# Fitting a nanobody to a universal stress protein

The binder covers a surface where helices lie beside a beta strand, offering aromatic rings, charged side chains and exposed backbone. The target is universal stress protein MSMEG_3950/MSMEI_3859-like isoform X1 from Clytia hemisphaerica, possibly just one domain of it.

Target sequence: MVATEKLNLFCVDGSDICAKAFEWYCSNLHRDGDTIGLVHVYQTPVVPVPLGAGDNMIYDAGLYDQLLQDAFKTSQHILAKYKSKCTDLNIKHEEFFQHMNDSVGHTICSIAHEKDAKNIIMGQRGLGVVRRTLLGSTSDYVVHHSHLPTIIIPHKE

Starting nanobody: QVQLQESGGGLVQAGGSLRLSCAASGSIFSRLSFDWDRQAPGKQRELVATIDTGGSTNYADSVKGRFTISRDNAKNTVYLQMNSLKPEDTAVYYCNALKLLRPGLYTAYWGQGTQVTVSS

Predicted structure:
């Protein structure tokens, strides 16, 4: 049987806005039989070299690996929370996480096409603050570049 | 798909030893990398040890020299041998598996956890 079931990517970022958008999606838009693909794109913090930058450059490969490992584990923990919600709701789900490549939005679009997702769902804004625009930078990018149906769930205060 | 079940936790005296097991169900055990995390009451979950598909391991500083992670591909099981246990090792220990879908892209599987309590 060729399934009419769709893979819908839901993009998560650990914010309360994202969590509210997810609850709304699950309650109002999710169709029985579809699969939620939970996607988190992680990045290490970019920190200035704390010392020795001008005279004696000492790279601690262990420090960089630790920062990357911390970001990687944080991504897993964020996804585990959403996985738990899907399990409680008896919703089919898969989890994907990847280190940012180029940008968060570009990475989301790349995963969506690779996995043959039918829809991309995301909150209006993420962790960043955008004063006068309707969309955060990631959602704005995805709307313009994914070439897939994209559902933006606005937040209510 | 992959289901993980931890066992081997319990109550042990300081200085003692425990061996945790993580049994994985599923056909691709040898393609997974694994880690053990732990979470003490009121604390953040922390990484304890990792083992990749080739058997290369890594450990948190707090457990180096005392804990050993290993894998048995024939039994589809990952182990954490914990020696010289201290009260600060008291935590719920979680087994996690990672599957590389392609370079840079991962999915993960999580166990339910097993309690380890080290009495002083």
């Amino acid at each position: 049987m060729v399934a009419t079931e769709k893979l819908n990517l839901f993009c998560v970022d650990g914010s309360d806005i994202c969590a509210k958008a997810f609850e709304w999606y699950c309650s109002n838009l999710h169709r029985d039989g579809d699969t939620i693909g939970l996607v988190h794109v992680y990045q290490t913090p970019v920190v200035p070299v704390p010392l020795g930058a001008g005279d004696n450059m000492i790279y601690d490969a262990g420090l960089y690996d630790q920062l990357l490992q911390d970001a990687f584990k944080t991504s897993q923990h964020i996804l585990a929370k959403y996985k738990s919600k899907c399990t409680d709701l008896n919703i089919k789900h898969e989890e994907f996480f990847q280190h940012m490549n180029d940008s968060v939005g570009h990475t989301i679009c790349s995963i969506a096409h690779e996995k043959d997702a039918k829809n991309i769902i995301m909150g209006q804004r993420g962790l960043g603050v955008v004063r006068r625009t309707l969309l955060g930078s990631t959602s704005d990018y995805v709307v313009h570049h994914s070439h897939l149906p994209t559902i933006i769930i606005p937040h209510k205060e | 798909q992959v289901q993980l079940q931890e066992s081997g936790g319990g109550l042990v005296q300081a200085g003692g030893s425990l061996r945790l097991s993580c049994a994985a169900s599923g056909s691709i055990f040898s393609r997974l990398s694994f880690d053990w995390d732990r979470q003490a009451p009121g604390k953040q979950r922390e990484l304890v040890a990792t083992i990749d598909t080739g058997g290369s391991t890594n450990y948190a500083d707090s457990v180096k020299g005392r804990f050993t992670i290993s894998r048995d591909n024939a039994k589809n099981t990952v182990y954490l041998q914990m020696n010289s246990l201290k009260p600060e090792d008291t935590a719920v220990y979680y087994c996690n598996a990672l599957k590389l879908l392609r370079p840079g892209l991962y999915t993960a599987y999580w166990g339910q956890g097993t309690q380890v309590t080290v009495s002083s």

All structures and binding changes here are a computational model's predictions, not observations. Numbering runs sequentially along each chain rather than following an antibody scheme. Swaps are always in the binder, and each variant is made from and compared with the best design so far.

## The helix face and the strand edge

Q: What follows from D35->N in CDR1, with L98->V and L105->P in CDR3?

A: By the model, this variant is less likely to bind, and its placement is uncertain. N35 lacks the charge for D35's salt bridge with target K73, and proline shrinks a side chain that touched target Q98 and I111. Valine shortens another contact residue, so the cause is unclear.

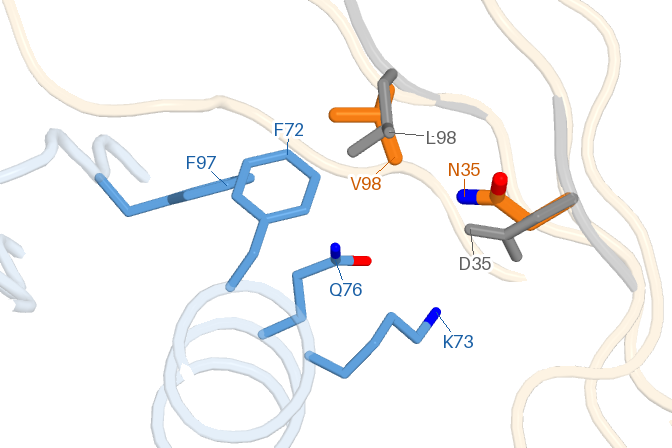
L98->V and D35->N overlaid on the earlier pose near target F72, K73, Q76 and F97, with old side chains gray, new ones orange and target residues blue. Here and below, any dashes link polar atoms that lie close in one sampled model; only those that persist from model to model count as bonds in the text.

Q: How does L98->V fare alongside T107->R, also in CDR3?

A: The model finds binding far more likely, making this the best design so far. V98 keeps leucine's contacts with target F72, Q76 and F97. Threonine hydrogen-bonded to the backbone of target E95, whereas arginine lies against target F96 and forms a salt bridge with E94. Binder A108 gains a backbone hydrogen bond with target E95. The new contacts suggest arginine contributes most, though the swaps are not separated.

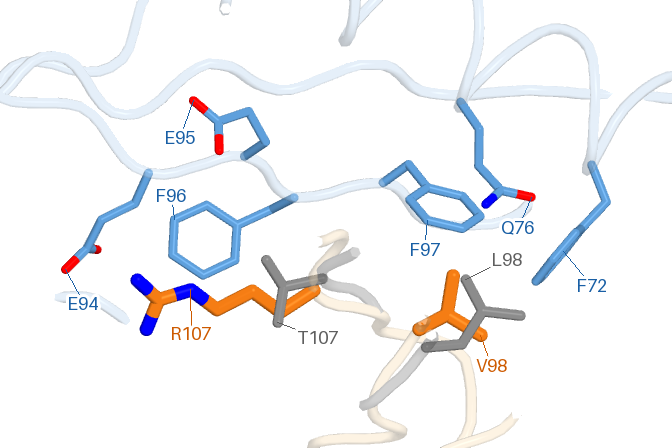
L98->V and T107->R beside target F72, Q76 and E94 to F97.

Q: What about D35->S with the CDR3 swaps G104->L and A108->L?

A: Predicted binding becomes much less likely. L104 gains packing and a backbone hydrogen bond with target H99, and L108 reaches target Q76 and L79. However, both S35 and framework D37 lack the earlier salt bridges to target K73, and V98 leaves target Q76. Extra contacts alone do not ensure improvement.

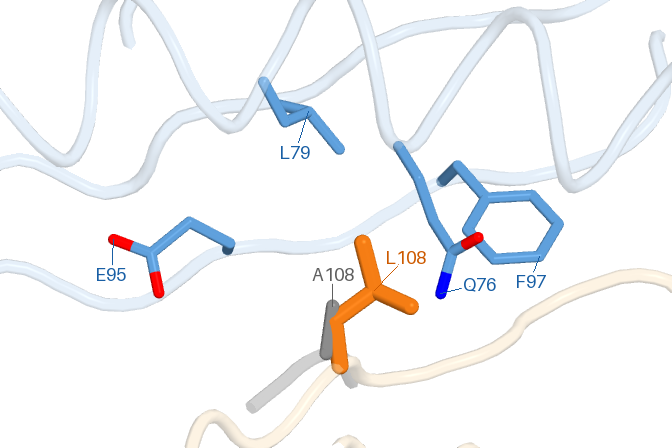
A108->L beside target Q76, L79, E95 and F97.

## CDR3 along the strand

Q: What happens with N96->Q, Y106->D and R107->G, all in CDR3?

A: The variant is far less likely to bind, by the model, which finds no reliable placement. Y106 rested against target F72 and F97, pairing backbones with the latter. Aspartate offers that hydrophobic patch a charge, and glycine gives up the salt bridge to target E94. N96 only grazed the target.

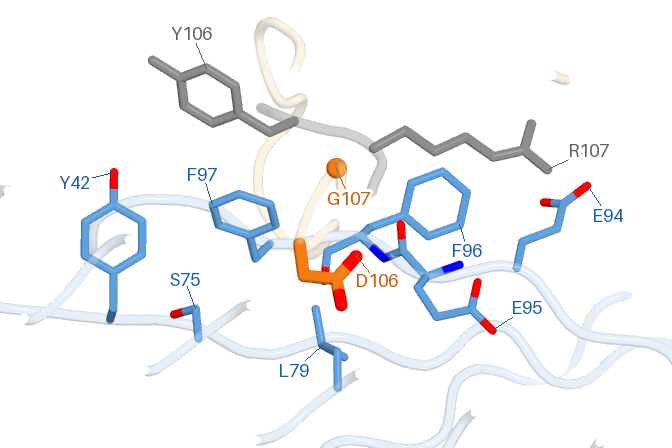
Y106->D and R107->G overlaid on the earlier pose near target Y42 and E94 to F97.

Q: And R102->L with Y106->F?

A: Binding is much less likely in the model, and the pose is unresolved. Leucine cannot reproduce R102's hydrogen bond to target Q98 or its salt bridge with E114. Phenylalanine keeps the ring and loses only the hydroxyl, so the arginine is a plausible culprit, but either swap could matter.

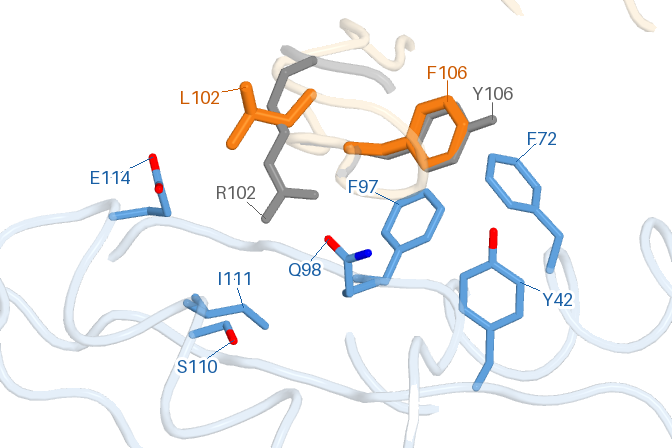
Y106->F and R102->L near target F72, F97, Q98 and E114.

Q: Where do L101->E, G104->L and Y106->I lead?

A: The modelled chance of binding falls sharply, with no dependable pose. Glutamate puts a charge where L101 touched target F96. Isoleucine remains hydrophobic, but may fit target F72 and F97 less well than a flat ring.

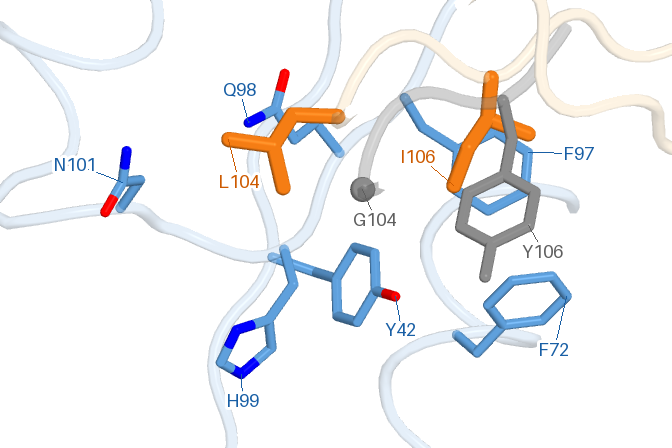
Y106->I and G104->L overlaid on the earlier pose near target F72, F97 and H99.

Q: What comes of D35->L and L105->R?

A: The model rates this variant far less likely to bind and cannot place it reliably. Leucine cannot form a salt bridge with target K73. Although target E114 is nearby, arginine may be a poor substitute for L105's hydrophobic contact with target I111.

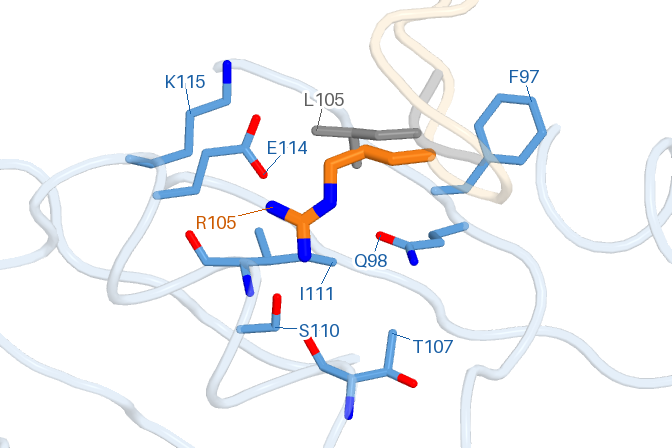
L105->R overlaid on the earlier pose near target Q98, I111 and E114.

Q: How about V98->F, Y106->H and R107->I?

A: Again binding is predicted to be much less likely, with the pose in doubt. Binder positions 98 and 106 share target F72 and F97, so a bulkier residue at one and a more polar ring at the other may upset the fit. Isoleucine also forfeits the charge pairing with target E94.

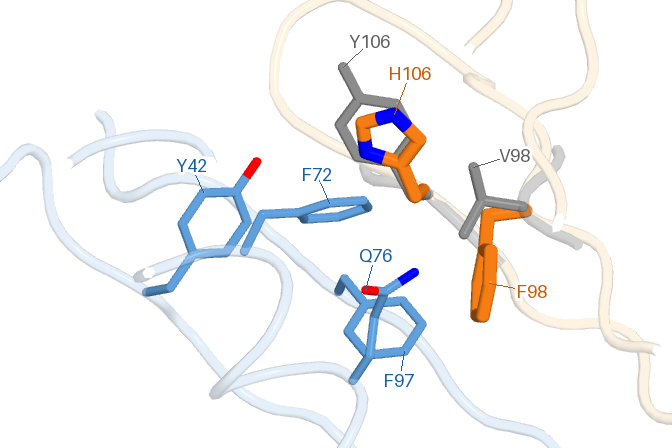
Y106->H and V98->F near target F72, Q76 and F97.

## The base of CDR3

Q: What do V98->I, R107->Q and A108->L do?

A: This variant is more likely to bind, by the model, and becomes the best design so far. Alanine packed only against target F97, while L108 also reaches Q76, L79 and E95, keeping the backbone bond. Framework W110 gains a hydrogen bond to target E95.

Elsewhere contacts thin out. I98 touches only target F97, Q107 keeps target F96 but loses E94, L105 leaves target I111, and both salt bridges to target K73 disappear. Leucine filling the space between helix and strand may outweigh these losses. It also suggests that A108->L was not the problem when combined with D35->S and G104->L.

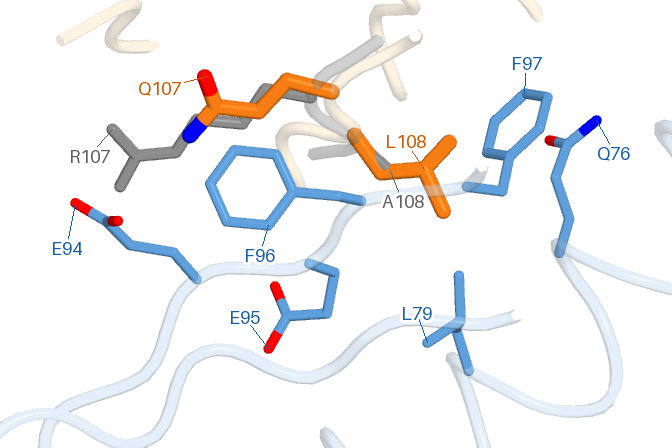
A108->L and R107->Q beside target Q76, L79 and E94 to F97.

Q: What results from R102->K, P103->V and L108->Y?

A: Binding becomes far less likely, according to the model. Lysine preserves the salt bridge with target E114 but loses the hydrogen bond to Q98. Tyrosine keeps the backbone bond yet no longer packs against target L79 or E95, so greater size brings no better fit. Position 103 still only brushes target Q98.

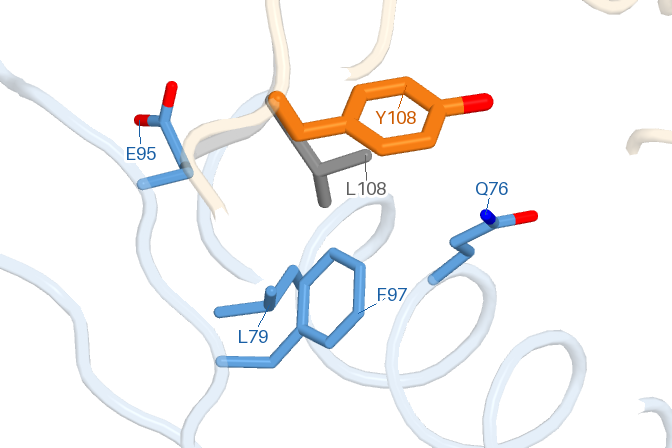
L108->Y beside target Q76, L79, E95 and F97.

## The CDR3 tip and its flanks

Q: What happens with L101->G, G104->E and Y106->H?

A: The model makes binding much less likely and settles on no clear pose. Glycine removes the side chain touching target F96, and histidine alters the ring against target F72 and F97. Glutamate may also restrict the turn where G104 now shares a backbone hydrogen bond with target H99.

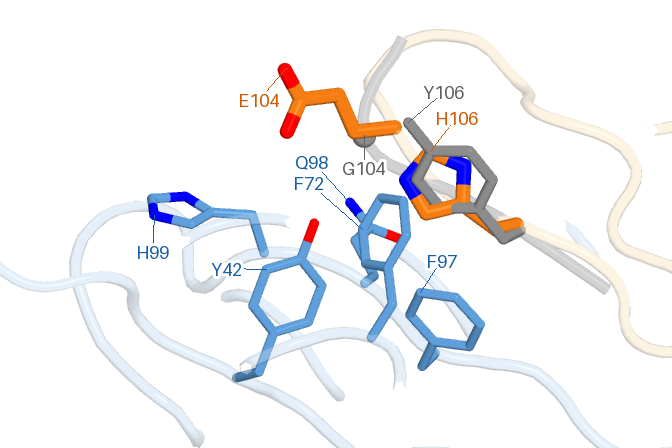
Y106->H and G104->E near target F72, F97 and H99.

Q: How do G104->F, L105->F and L108->I fare?

A: The result is less likely to bind, by the model. F104 adds packing against target H99, and F105 spreads from target Q98 to F96, I111, E114 and K115. Meanwhile I108 loses packing with target L79 and E95, as tyrosine did, which may cost more than the rings add.

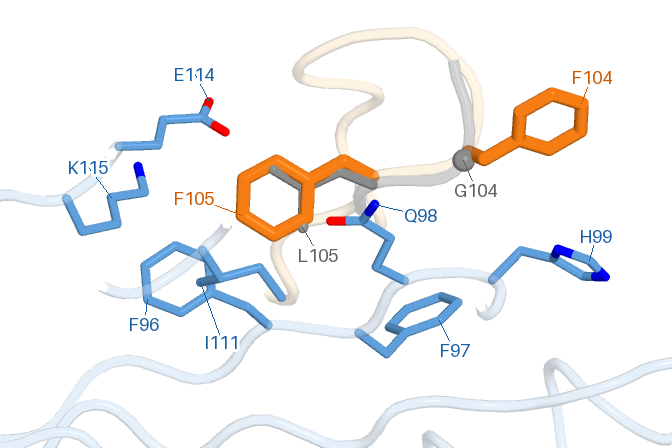
L105->F and G104->F near target F96, Q98, H99, I111, E114 and K115.

Q: What about L105->A, Y106->L and Q107->L?

A: Predicted likelihood of binding drops steeply, and no trustworthy pose emerges. Alanine offers target Q98 less surface, and L106 presents no ring to target F72 and F97. L107 could suit target F96, but hydrophobicity alone seems insufficient along this stretch.

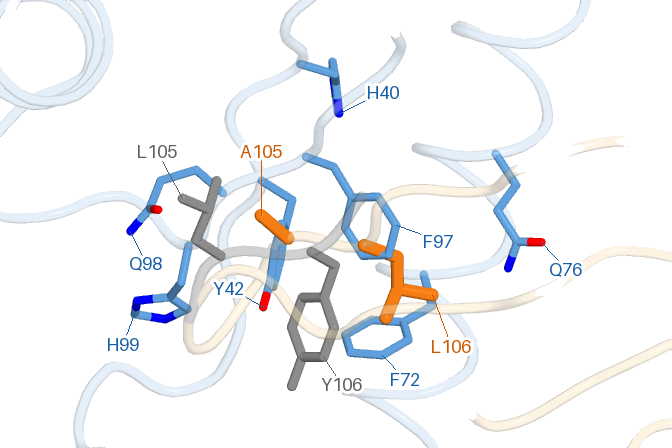
Y106->L and L105->A overlaid on the earlier pose near target F72, F97 and Q98.

Q: And Y106->G, Q107->H and L108->Y?

A: The model judges this variant far less likely to bind, leaving its position uncertain. Glycine strips the side chain from target F72 and F97 and may loosen the backbone pairing. New rings at 107, by target F96, and at 108 do not make up for it.

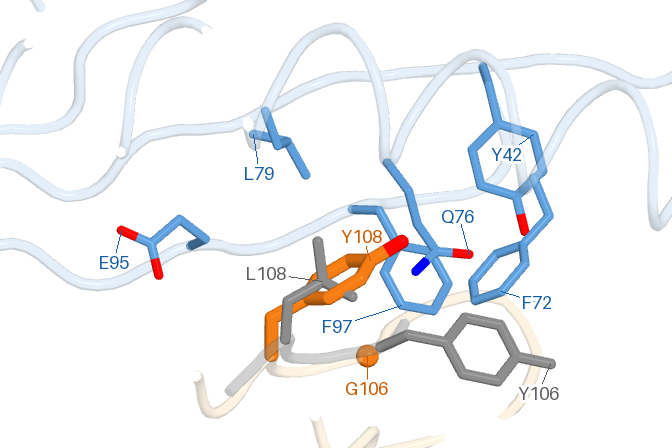
L108->Y and Y106->G near target F72, Q76, L79, E95 and F97.

Q: What follows from P103->R and L105->E?

A: Binding is far less likely by the model, with no firm placement. Proline hardly touched the target, though it may shape the loop. Glutamate replaces the leucine against target Q98 and could be repelled by nearby target E114.

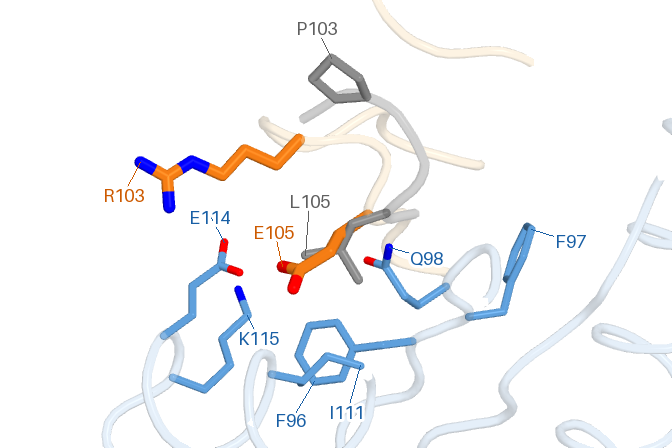
L105->E and P103->R overlaid on the earlier pose near target Q98, I111 and E114.

Q: Where do G104->N, L105->Y and L108->I lead?

A: They leave the design much less likely to bind in the model, without a convincing pose. Isoleucine previously missed target L79, and changes to the turn by target Q98 and H99 may compound that. Contacts cannot settle the cause here.

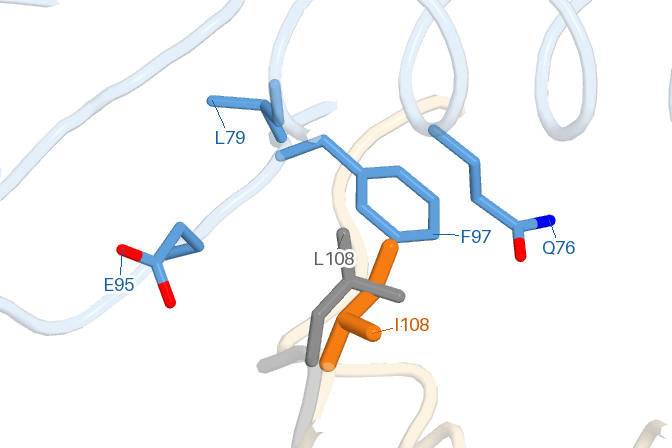
L108->I overlaid on the earlier pose near target Q76, L79, E95 and F97.

Q: What do L100->E, P103->G and Q107->R bring?

A: By the model, binding is more likely, and all three swaps are kept. R107 retains the contact with target F96 and restores the salt bridge with E94. I98 now reaches target F72 and Q76, and L105 regains target I111, though G104 loses its bond to target H99. Neither E100 nor G103 holds a lasting contact, so any contribution from them is probably indirect.

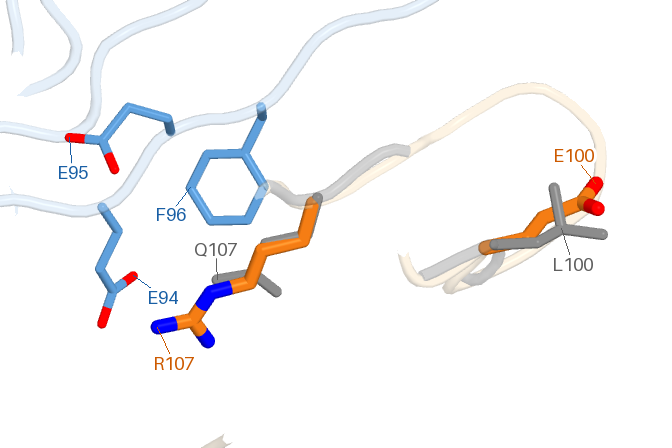
Q107->R and L100->E, shown with target E94, E95 and F96.

## The whole interface

That last variant is the best overall, and the model finds it far more likely to bind than the start, with a confident interface. It carries L98->I, L100->E, P103->G, T107->R and A108->L.

Final nanobody: QVQLQESGGGLVQAGGSLRLSCAASGSIFSRLSFDWDRQAPGKQRELVATIDTGGSTNYADSVKGRFTISRDNAKNTVYLQMNSLKPEDTAVYYCNAIKELRGGLYRLYWGQGTQVTVSS

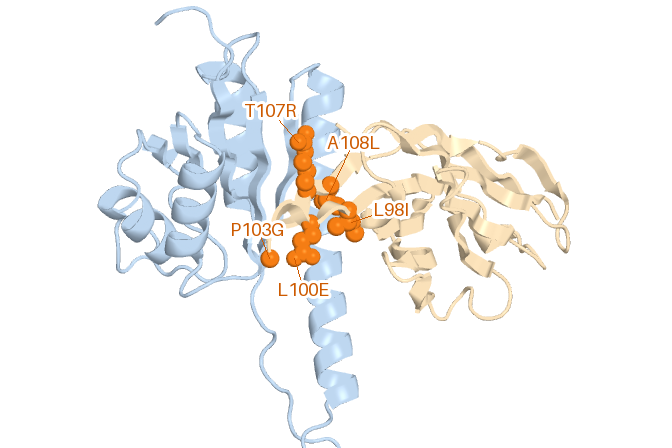
The final complex, with the target pale blue, the binder pale orange and side chains that differ from the start as orange spheres.

The predictions favor a CDR3 that pairs backbones with the target strand, binder Y106 with target F97 and binder L108 with target E95. On the helix side, they favor valine or isoleucine at 98 and tyrosine at 106 against target F72 and F97, with leucine at 108 and framework W110 reaching target L79. Across the strand, binder L101 covers target F96 and binder L105 meets target Q98 and I111.

Around this core, the preferred charges are arginines at 102 and 107, facing target E114 and E94, and aspartates at 35 and 37, which bridge to target K73 in the final complex. One variant improves without the E94 and K73 bridges, so those appear dispensable.

The predictions argue against replacing binder D35, L101, R102, G104, L105 or Y106, and against tyrosine or isoleucine at 108. Every such variant fares worse, although each includes other swaps, so these cautions apply most firmly to the combinations tried.